Engineer: The target is an OmpA family protein from an unclassified Synechococcus, possibly a single domain of it. The site is a stretch of beta sheet bordered by helices and loops.

The target sequence: MPLFGSSGCCRSSSSKVRVYGILFAYDSDQIEAAAEPTLAEIAKLMRERTNLSILVVGHTDATGSFDYNLGLSRRRAEAVVNRLVQLGIEQRRLYPVGVGFSAPVASNTTEEGRAKNRRVELVDLAGGRIP

The starting minibinder, 86 residues long: SKEIEKKIKELLKKEMLEEARKEVANDPEKAKKLKLNFVGEQPYDPKLNIMVLAAVFEFDGNRYVVVGIYRNGKVTVVIKKVLPPQ

The two are predicted to dock like this:
Amino acid sequence: MPLFGSSGCCRSSSSKVRVYGILFAYDSDQIEAAAEPTLAEIAKLMRERTNLSILVVGHTDATGSFDYNLGLSRRRAEAVVNRLVQLGIEQRRLYPVGVGFSAPVASNTTEEGRAKNRRVELVDLAGGRIP
Amino acid sequence: SKEIEKKIKELLKKEMLEEARKEVANDPEKAKKLKLNFVGEQPYDPKLNIMVLAAVFEFDGNRYVVVGIYRNGKVTVVIKKVLPPQ
């Protein structure tokens, strides 16, 4: 069975999969200026590691309907993809998906937790597992 | 075409389920009954020859996200253990 195609920095001796998070404001799919250094770092890594591919997973908090949030999470993932393409990364190395609020990392019952859930996660596909 | 997309989707669903079962194989009888709740997709793009499916499942009090990626004849499955159900 073929393994994932990415082999860059995430094939290091640690064998750990790196996860980067990009936060979003409520009901927004716009990349905020605070995210630009992280995106530049990811783009630099991808230029150095030409076989690296990135899973781009959009998320929302649980405010509103699931169907609306499925669309919003997909648009967040696509915004990140578009920005990385503008930074010179080939689109074929980027795999966007939106999952709405199906995979929270914090409680949706507090604003602090909801803010953490309004995110895009960028996951290096080397090794194939997310810790 | 829609025929190609249907075949790719069926392949993704099969591979995603097989990998999810491996992830929780410490209880093989429960793993055999595992079902995925599909929650998102990137429809087949014939220009890039890619399709993506996303699913979730719960097992023994843990929630998992499963992403299946089809590209150019290869399937990649990524599984992430996440927070317990809300």
């Amino acid at each position: 069975m073929p393994l994932f195609g990415s082999s860059g920095c995430c094939r290091s001796s640690s064998s750990k999969v790196r996860v980067y998070g990009i936060l979003f404001a409520y009901d927004s799919d716009q990349i905020e200026a605070a995210a630009e250094p992280t995106l530049a770092e990811i783009a630099k890594l991808m230029r150095e590691r030409t076989n690296l591919s990135i899973l781009v997973v959009g998320h929302t908090d649980a405010t509103g309907s699931f169907d609306y949030n499925l669309g919003l999470s997909r648009r967040r993932a696509e915004a990140v993809v578009n920005r990385l393409v503008q930074l010179g990364i080939e689109q074929r190395r980027l795999y966007p998906v939106g999952v709405g609020f199906s995979a929270p990392v914090a409680s949706n019952t507090t604003e602090e937790g909801r803010a953490k859930n309004r995110r895009v996660e960028l996951v290096d596909l080397a090794g194939g597992r997310i810790p | 075409s829609k025929e190609i997309e249907k075949k790719i989707k069926e392949l993704l669903k099969k591979e995603m389920l097989e990998e999810a079962r491996k992830e929780v194989a410490n209880d093989p009888e429960k793993a055999k009954k595992l079902k995925l709740n599909f929650v998102g997709e990137q429809p087949y793009d014939p220009k890039l020859n890619i399709m993506v499916l996303a699913a979730v499942f719960e097992f023994d009090g843990n929630r998992y996200v499963v992403v299946g990626i089809y590209r150019n004849g290869k399937v990649t499955v990524v599984i992430k253990k996440v927070l317990p159900p809300q």

Analyst: Every structure and outcome here is a model's prediction, and none is an experimental measurement. Each round mutates the working design, the best binder so far, and is compared with it.

Engineer: Round 1 is Q42Y/V78T, in a binder loop and strand 4. The start has no reliable pose, so its contacts are unknown. True or false: this variant is predicted to bind less tightly.

Analyst: True, it is. The variant has no dependable pose either, so contacts cannot explain the drop. The start remains the working design.

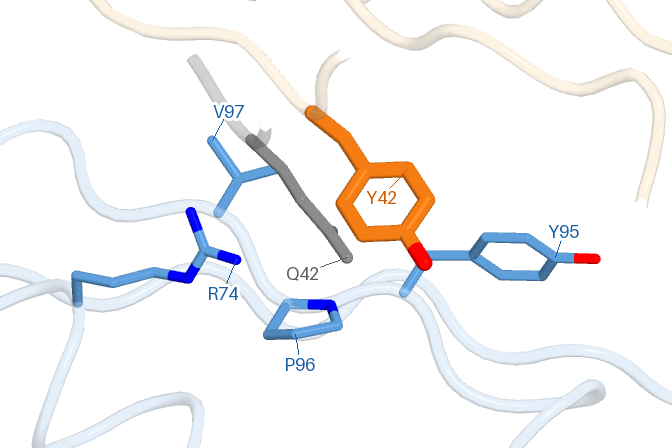
Q42Y beside target R74, Y95, P96 and V97, with the old side chain gray, the new one orange and target residues blue. Dashes in these pictures mark polar contacts in a single prediction; some don't hold up in repeat predictions, and the text doesn't count them.

Engineer: Round 2, V65D/V77K, puts charges into strands 3 and 4. Can it out-bind the working design?

Analyst: No, it is predicted to fall short, and its placement stays uncertain. Valine favors beta strands, so losing two may destabilize the binder's sheet.

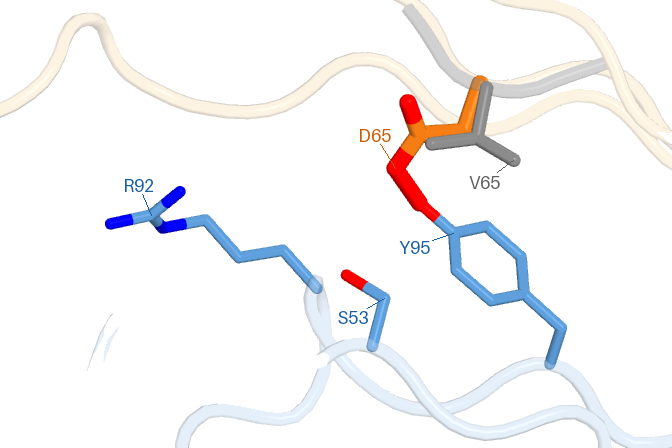
V65D near target S53, R92 and Y95, with the old binder laid onto the new pose.

Engineer: Round 3, V39D/K80V, adds an acid to strand 1 and removes a positive charge from strand 4. How does binding shift, if at all?

Analyst: Predicted binding shifts downward. Both mutations make the binder more negative, but without a trustworthy pose the cause stays open.

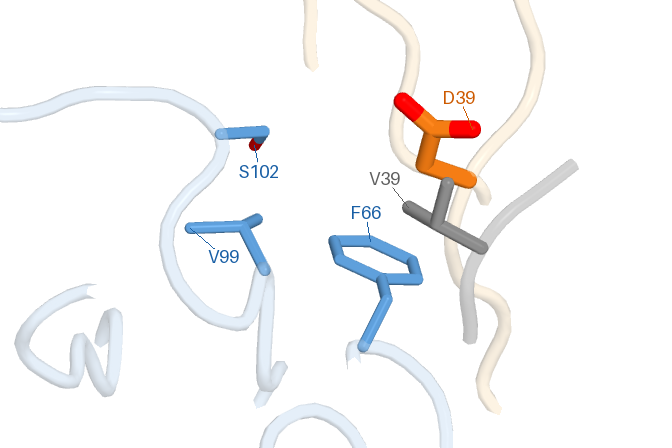
V39D with target F66, V99 and S102.

Engineer: Round 4, R63L/V77Q, makes strand 3 more hydrophobic and strand 4 more polar. True or false: modelled binding is weaker.

Analyst: True, it weakens in the model, with no settled interface. Both variants replacing binder V77 lose ground, hinting that its strand prefers valine, though neither changes it alone.

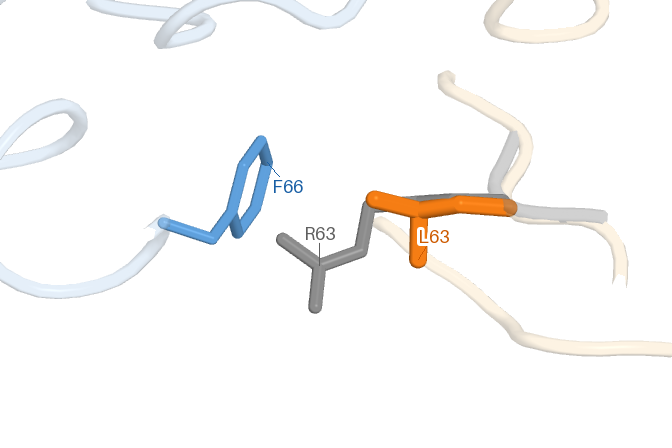
R63L near target F66, with the old binder laid onto the new pose.

Engineer: Round 5, Q42L/R71F, swaps polar side chains for hydrophobic ones in the loop and strand 3. Can it beat the working design?

Analyst: No, its computed binding falls short. The extra hydrophobic surface brings no definite pose, so there are no contacts to interpret.

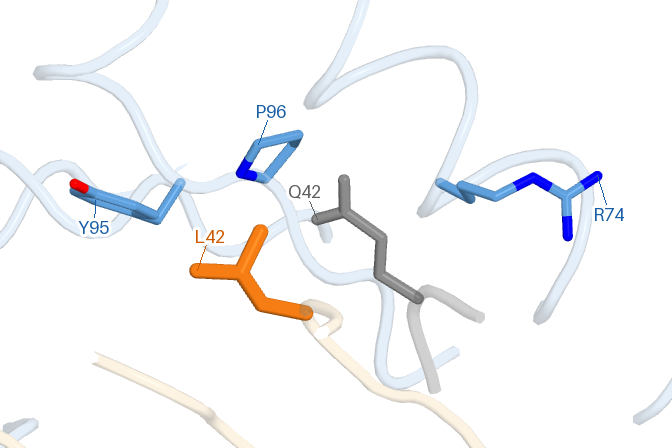
Q42L with target R74, Y95 and P96.

Engineer: Round 6, Q42L/R63W, pairs the same leucine with a tryptophan on strand 3. Does binding shift?

Analyst: Predicted binding stays about level, and the pose remains unresolved. Neither mutation is kept.

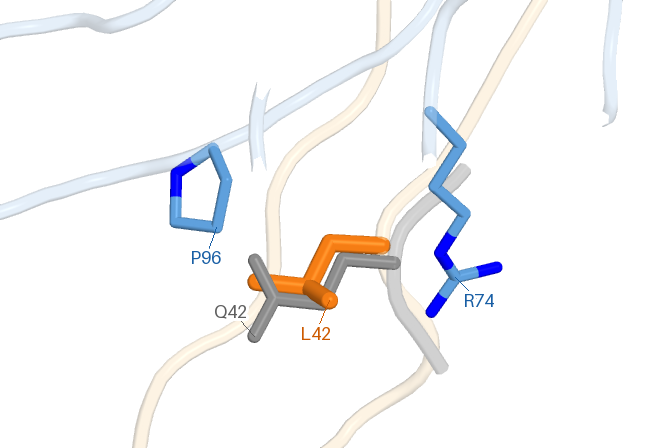
Q42L with target R74 and P96.

Engineer: Round 7, P43I/L48G, removes a rigid proline from the binder loop and adds a flexible glycine. True or false: it is expected to bind less tightly.

Analyst: False; expected binding is roughly equal. Neither new residue holds a lasting contact with the target, which may explain the tie. The start stays in place.

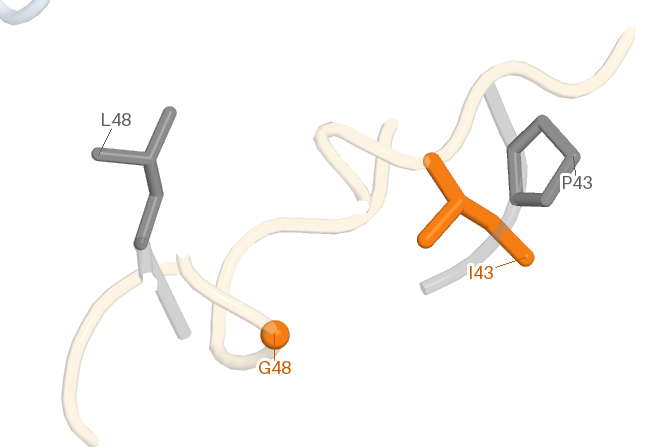
P43I and L48G, with the old binder laid onto the new pose and no target residue close enough to draw.

Engineer: Round 8, V39L/R71N, lengthens a side chain on strand 1 and puts a short, neutral amide on strand 3. Can it out-bind the start?

Analyst: No, it is predicted to fall short. Its position on the target is too uncertain to say why.

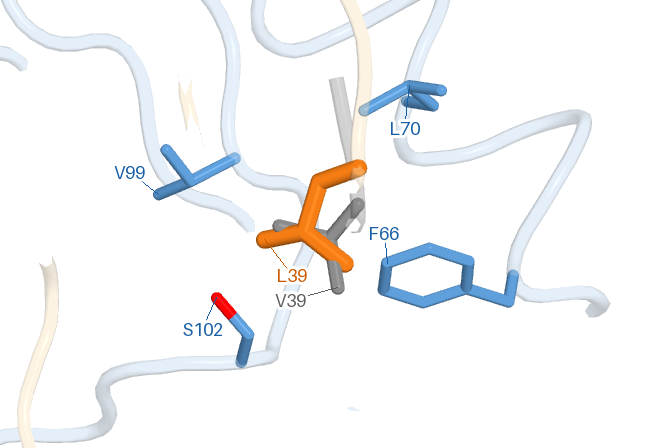
V39L with target F66, L70, V99 and S102.

Engineer: Round 9, R63T/I69E, removes a positive charge from strand 3 and adds a negative one. Which way does binding move, if any?

Analyst: Downward, in the prediction, again without a reliable pose. Losing a hydrophobic, strand-forming isoleucine is one possible cost.

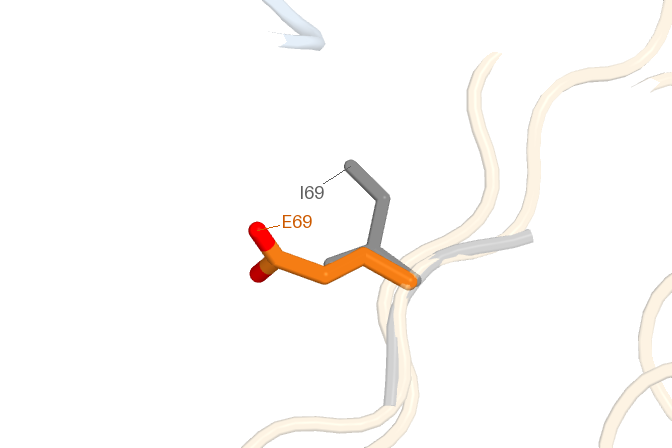
I69E, with the old binder laid onto the new pose and no target residue close enough to draw.

Engineer: Round 10, G40N/T76I, replaces a strand 1 glycine with an amide and a strand 4 threonine with a hydrophobe. True or false: predicted binding weakens.

Analyst: False; it is predicted to bind far more tightly, now in a well-defined pose. Binder N40 rests against target L70 and V97 and hydrogen-bonds to the backbone of G98, while binder I76 lies against target G128. Asparagine offers packing and a polar anchor that glycine cannot, and may also steady the strand, although this round cannot divide the credit. This becomes the working design.

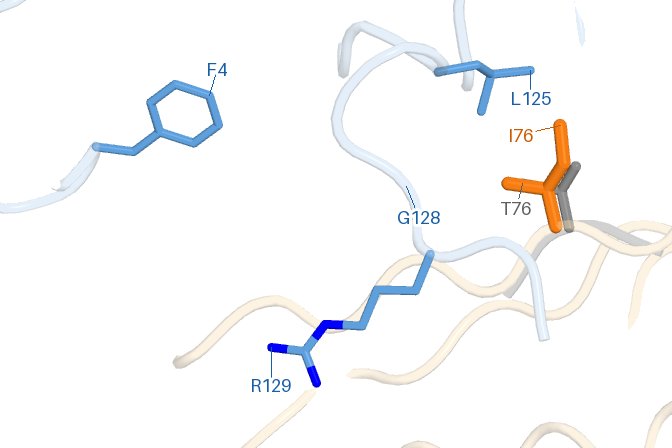
T76I with target F4, L125, G128 and R129.

Engineer: Round 11 is E15I/Q42W. Binder E15, in helix 1, leans on target P131, and binder Q42 hydrogen-bonds to target R74. Can this variant out-bind the working design?

Analyst: No, it is predicted to fall far short, and the defined pose disappears. Tryptophan may be too bulky to stand in for the glutamine, though the helix mutation could also be responsible. Both are dropped.

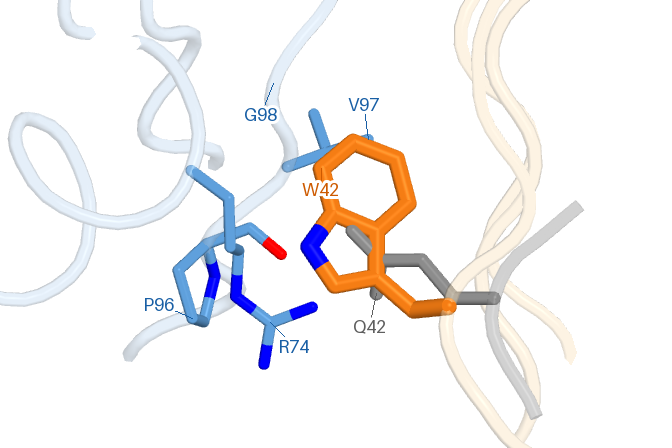
Q42W near target R74, P96, V97 and G98, with the variant laid onto the earlier design's pose.

Engineer: Round 12 is R71D/I76T. Binder R71 hydrogen-bonds to the backbone of target R92, and both packs against and hydrogen-bonds to Y95. Binder I76, which touches target G128, reverts to threonine. How does binding shift, if at all?

Analyst: Predicted binding shifts upward, and both mutations carry forward. D71 keeps both interactions with target Y95, while T76 only grazes target L125. The pose moves: binder R63 trades packing on target P104 for a hydrogen bond to the S102 backbone, binder V65 meets target A103, and binder I69 meets target L55. Binder E15 and V75 let go of target P131.

An acid probably suits the neighborhood of target R92 better than another arginine does. The design also does well without I76, which suggests that N40 matters more in round 10.

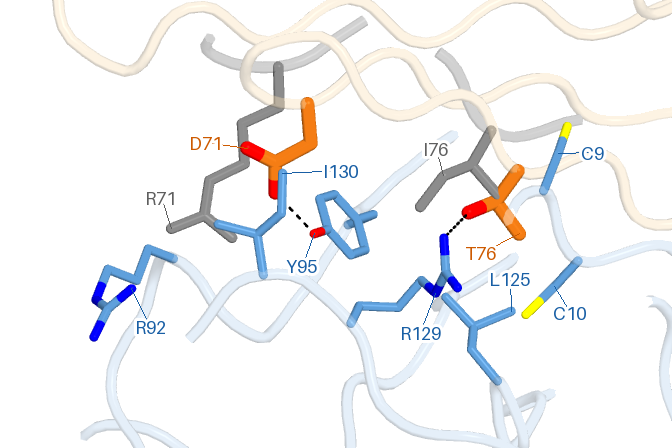
R71D and I76T with target residues including R92, Y95, L125 and R129.

Engineer: Round 13 is Q42L/V65Y. Binder Q42 now hydrogen-bonds to the backbone of target P96 and rests on V97; binder V65 touches target A103. True or false: the variant is modelled to bind less tightly.

Analyst: True, modelled binding is weaker, so it is set aside. L42 lies against target R74, while Y65 reaches target V57, H59 and A103 and hydrogen-bonds to E121. The pose shifts, bringing binder V56 onto target S102 but pulling binder I50 off target Y95 and binder L83 off target P104, breaking a backbone hydrogen bond. Leucine also cannot make glutamine's hydrogen bond. The tyrosine's new contacts apparently do not repay these losses.

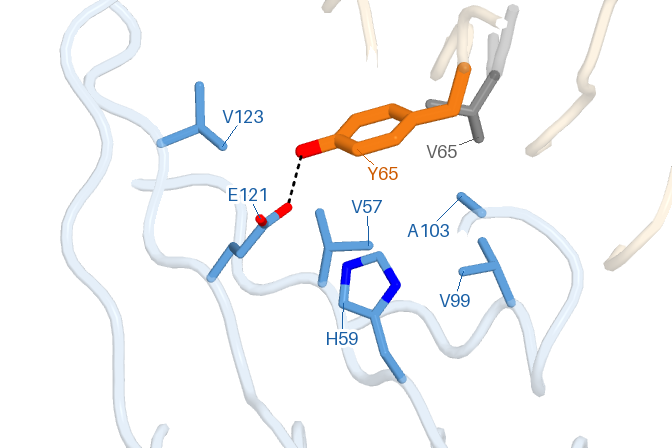
V65Y with target V57, H59, V99, A103, E121 and V123.

Engineer: Round 14 is E23W/V82I. Binder E23, in helix 1, forms a salt bridge with target R11, and binder V82, in the loop after strand 4, sits on target A103. Can this pair beat the working design?

Analyst: No, computed binding falls short. W23 only brushes target R11, and I82 still sits on A103. As the pose adjusts, binder Q42 gains packing on target R74 and binder N40 loses it on target V97. Either the missing salt bridge or a nudge from the larger isoleucine could account for the drop.

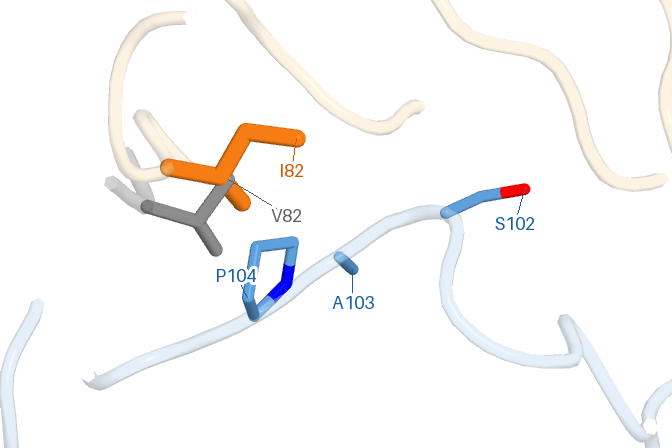
V82I with target S102, A103 and P104.

Engineer: Round 15 is D71Y/V82I. Binder D71 touches and hydrogen-bonds to target Y95, and binder V82 rests on target A103. What happens to binding?

Analyst: It shifts sharply downward in the prediction, and no reliable pose remains. V82I also appears in the milder loss of round 14, so suspicion falls on the tyrosine, which puts a large neutral ring in place of a small acid. The working design is unchanged.

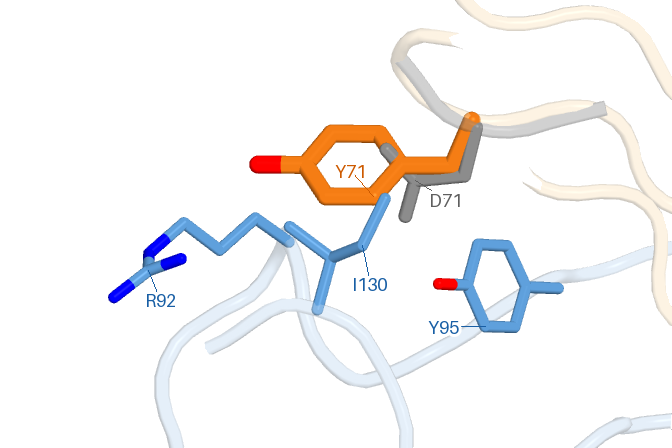
D71Y near target R92, Y95 and I130, with the variant laid onto the earlier design's pose.

Engineer: Round 16 is V65L/Q86E. Binder V65 contacts target A103, while Q86, at the binder's C-terminus, has no regular partner. True or false: predicted binding is weaker.

Analyst: False; it is predicted to bind more tightly and becomes the working design. In a shifted pose, L65 still meets target A103, and E86 lightly touches target S107 and T109. Leucine may fill the space beside the small alanine better than valine, without tyrosine's bulk or aspartate's charge. The contacts change too little to show which mutation helps.

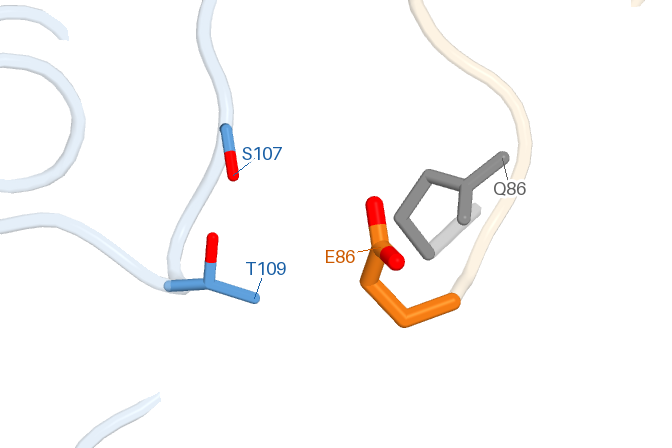
Q86E with target S107 and T109.

Engineer: Round 17 is I69Y/D71E, both on strand 3. Binder I69 packs against target L55 and Y95. Binder D71 now has a salt bridge to target R92 as well as its Y95 contacts. Can the variant out-bind the working design?

Analyst: No, it is predicted to fall far short. Y69 touches target Y95 and L125 but leaves L55. E71 keeps only the hydrogen bond to target Y95, losing the packing and the salt bridge. Binder Q42 also loses target P96 and V97, and binder V78 loses target L55. The larger side chains probably disrupt a close fit, and keeping the negative charge does not by itself keep the salt bridge.

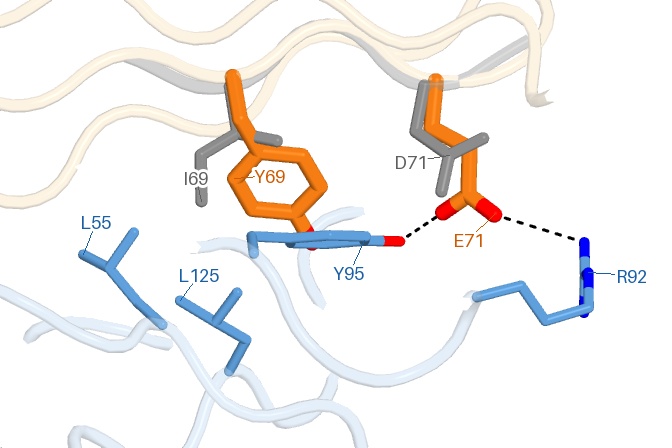
I69Y and D71E with target L55, R92, Y95 and L125.

Engineer: Round 18 is E19M/Q42N. Binder E19, in helix 1, has no consistent target contact. Binder Q42 hydrogen-bonds to target R74 and the P96 backbone and rests on V97. How does binding shift, if at all?

Analyst: Predicted binding hardly shifts, so the working design stays. M19 reaches target C10, while the shorter N42 only skims target R74. The pose moves, and binder N40 loses its contacts with target L70 and G98. Binder E41 settles on target L70, though near the like charge of D67, and binder V56 meets target S102. The new packing may offset the lost hydrogen bonds.

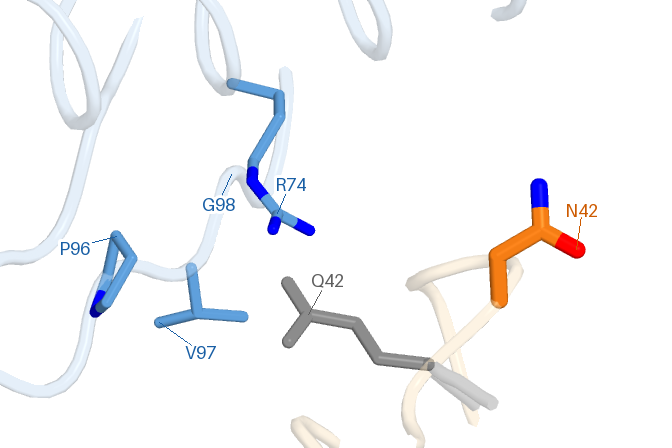
Q42N with target R74, P96, V97 and G98.

Engineer: Round 19 is E23Q/L83V. Binder E23 has no stable partner in the current pose. Binder L83, in the terminal loop, makes a backbone-to-backbone hydrogen bond with target P104 and lies along P104, V105 and A106. True or false: the variant is expected to bind less tightly.

Analyst: True, expected binding is weaker. Q23 likewise finds no partner. In a shifted pose, V83 keeps the backbone bond but packs only against target V105. The likely cost is that valine covers less of this target loop than leucine does.

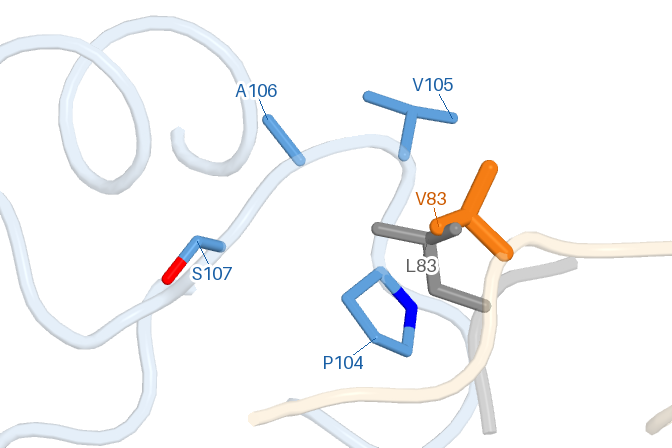
L83V with target P104, V105, A106 and S107.

Engineer: Which design is best overall?

Analyst: The one from round 16, which differs from the start by G40N/V65L/R71D/Q86E. It is predicted to bind far better than the start, with a confidently modelled interface.

Its sequence: SKEIEKKIKELLKKEMLEEARKEVANDPEKAKKLKLNFVNEQPYDPKLNIMVLAAVFEFDGNRYLVVGIYDNGKVTVVIKKVLPPE

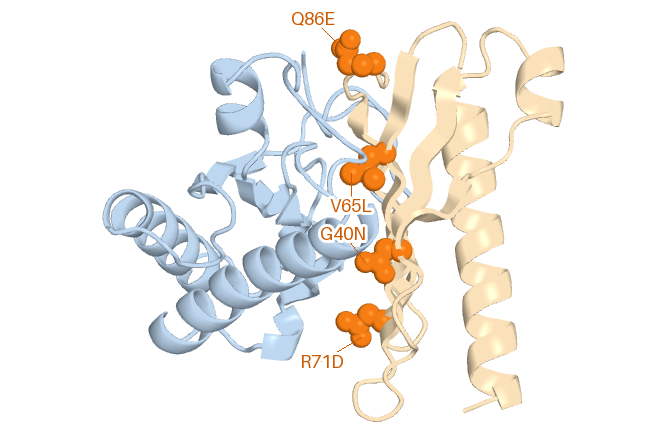
The whole final complex, with the target pale blue, the binder pale orange and side chains that differ from the start as orange spheres.

Engineer: What does this target want from a binder?

Analyst: The predictions favor a sheet of medium-sized aliphatic side chains over the target's hydrophobic surface. Binder V67, I69 and V78 cover target L55, binder I50 and I69 meet target Y95, and binder V52 and V39 meet target V97 and V99, respectively. Along the adjoining target loop, binder L65 and V82 rest on A103, and a leucine at binder position 83 spans P104 to A106 while pairing backbones with P104.

Around that core, they favor polar groups of suitable reach. Asparagine at binder position 40 bonds to the backbone of target G98, glutamine at 42 bridges target R74 and the P96 backbone, and aspartate at 71 engages target R92 and Y95. Binder R63 bonds to the backbone of target S102, and binder K80 pairs with target E121, despite the like charge of R119 nearby.

They disfavor aromatic rings at binder positions 42, 65, 69 and 71, acids at the hydrophobic positions 39, 65 and 69, and a shorter side chain at 83. Because the mutations come in pairs, each of these preferences is an inference. Overall, the predictions favor side chains that fit their own spot while leaving the other anchors in place.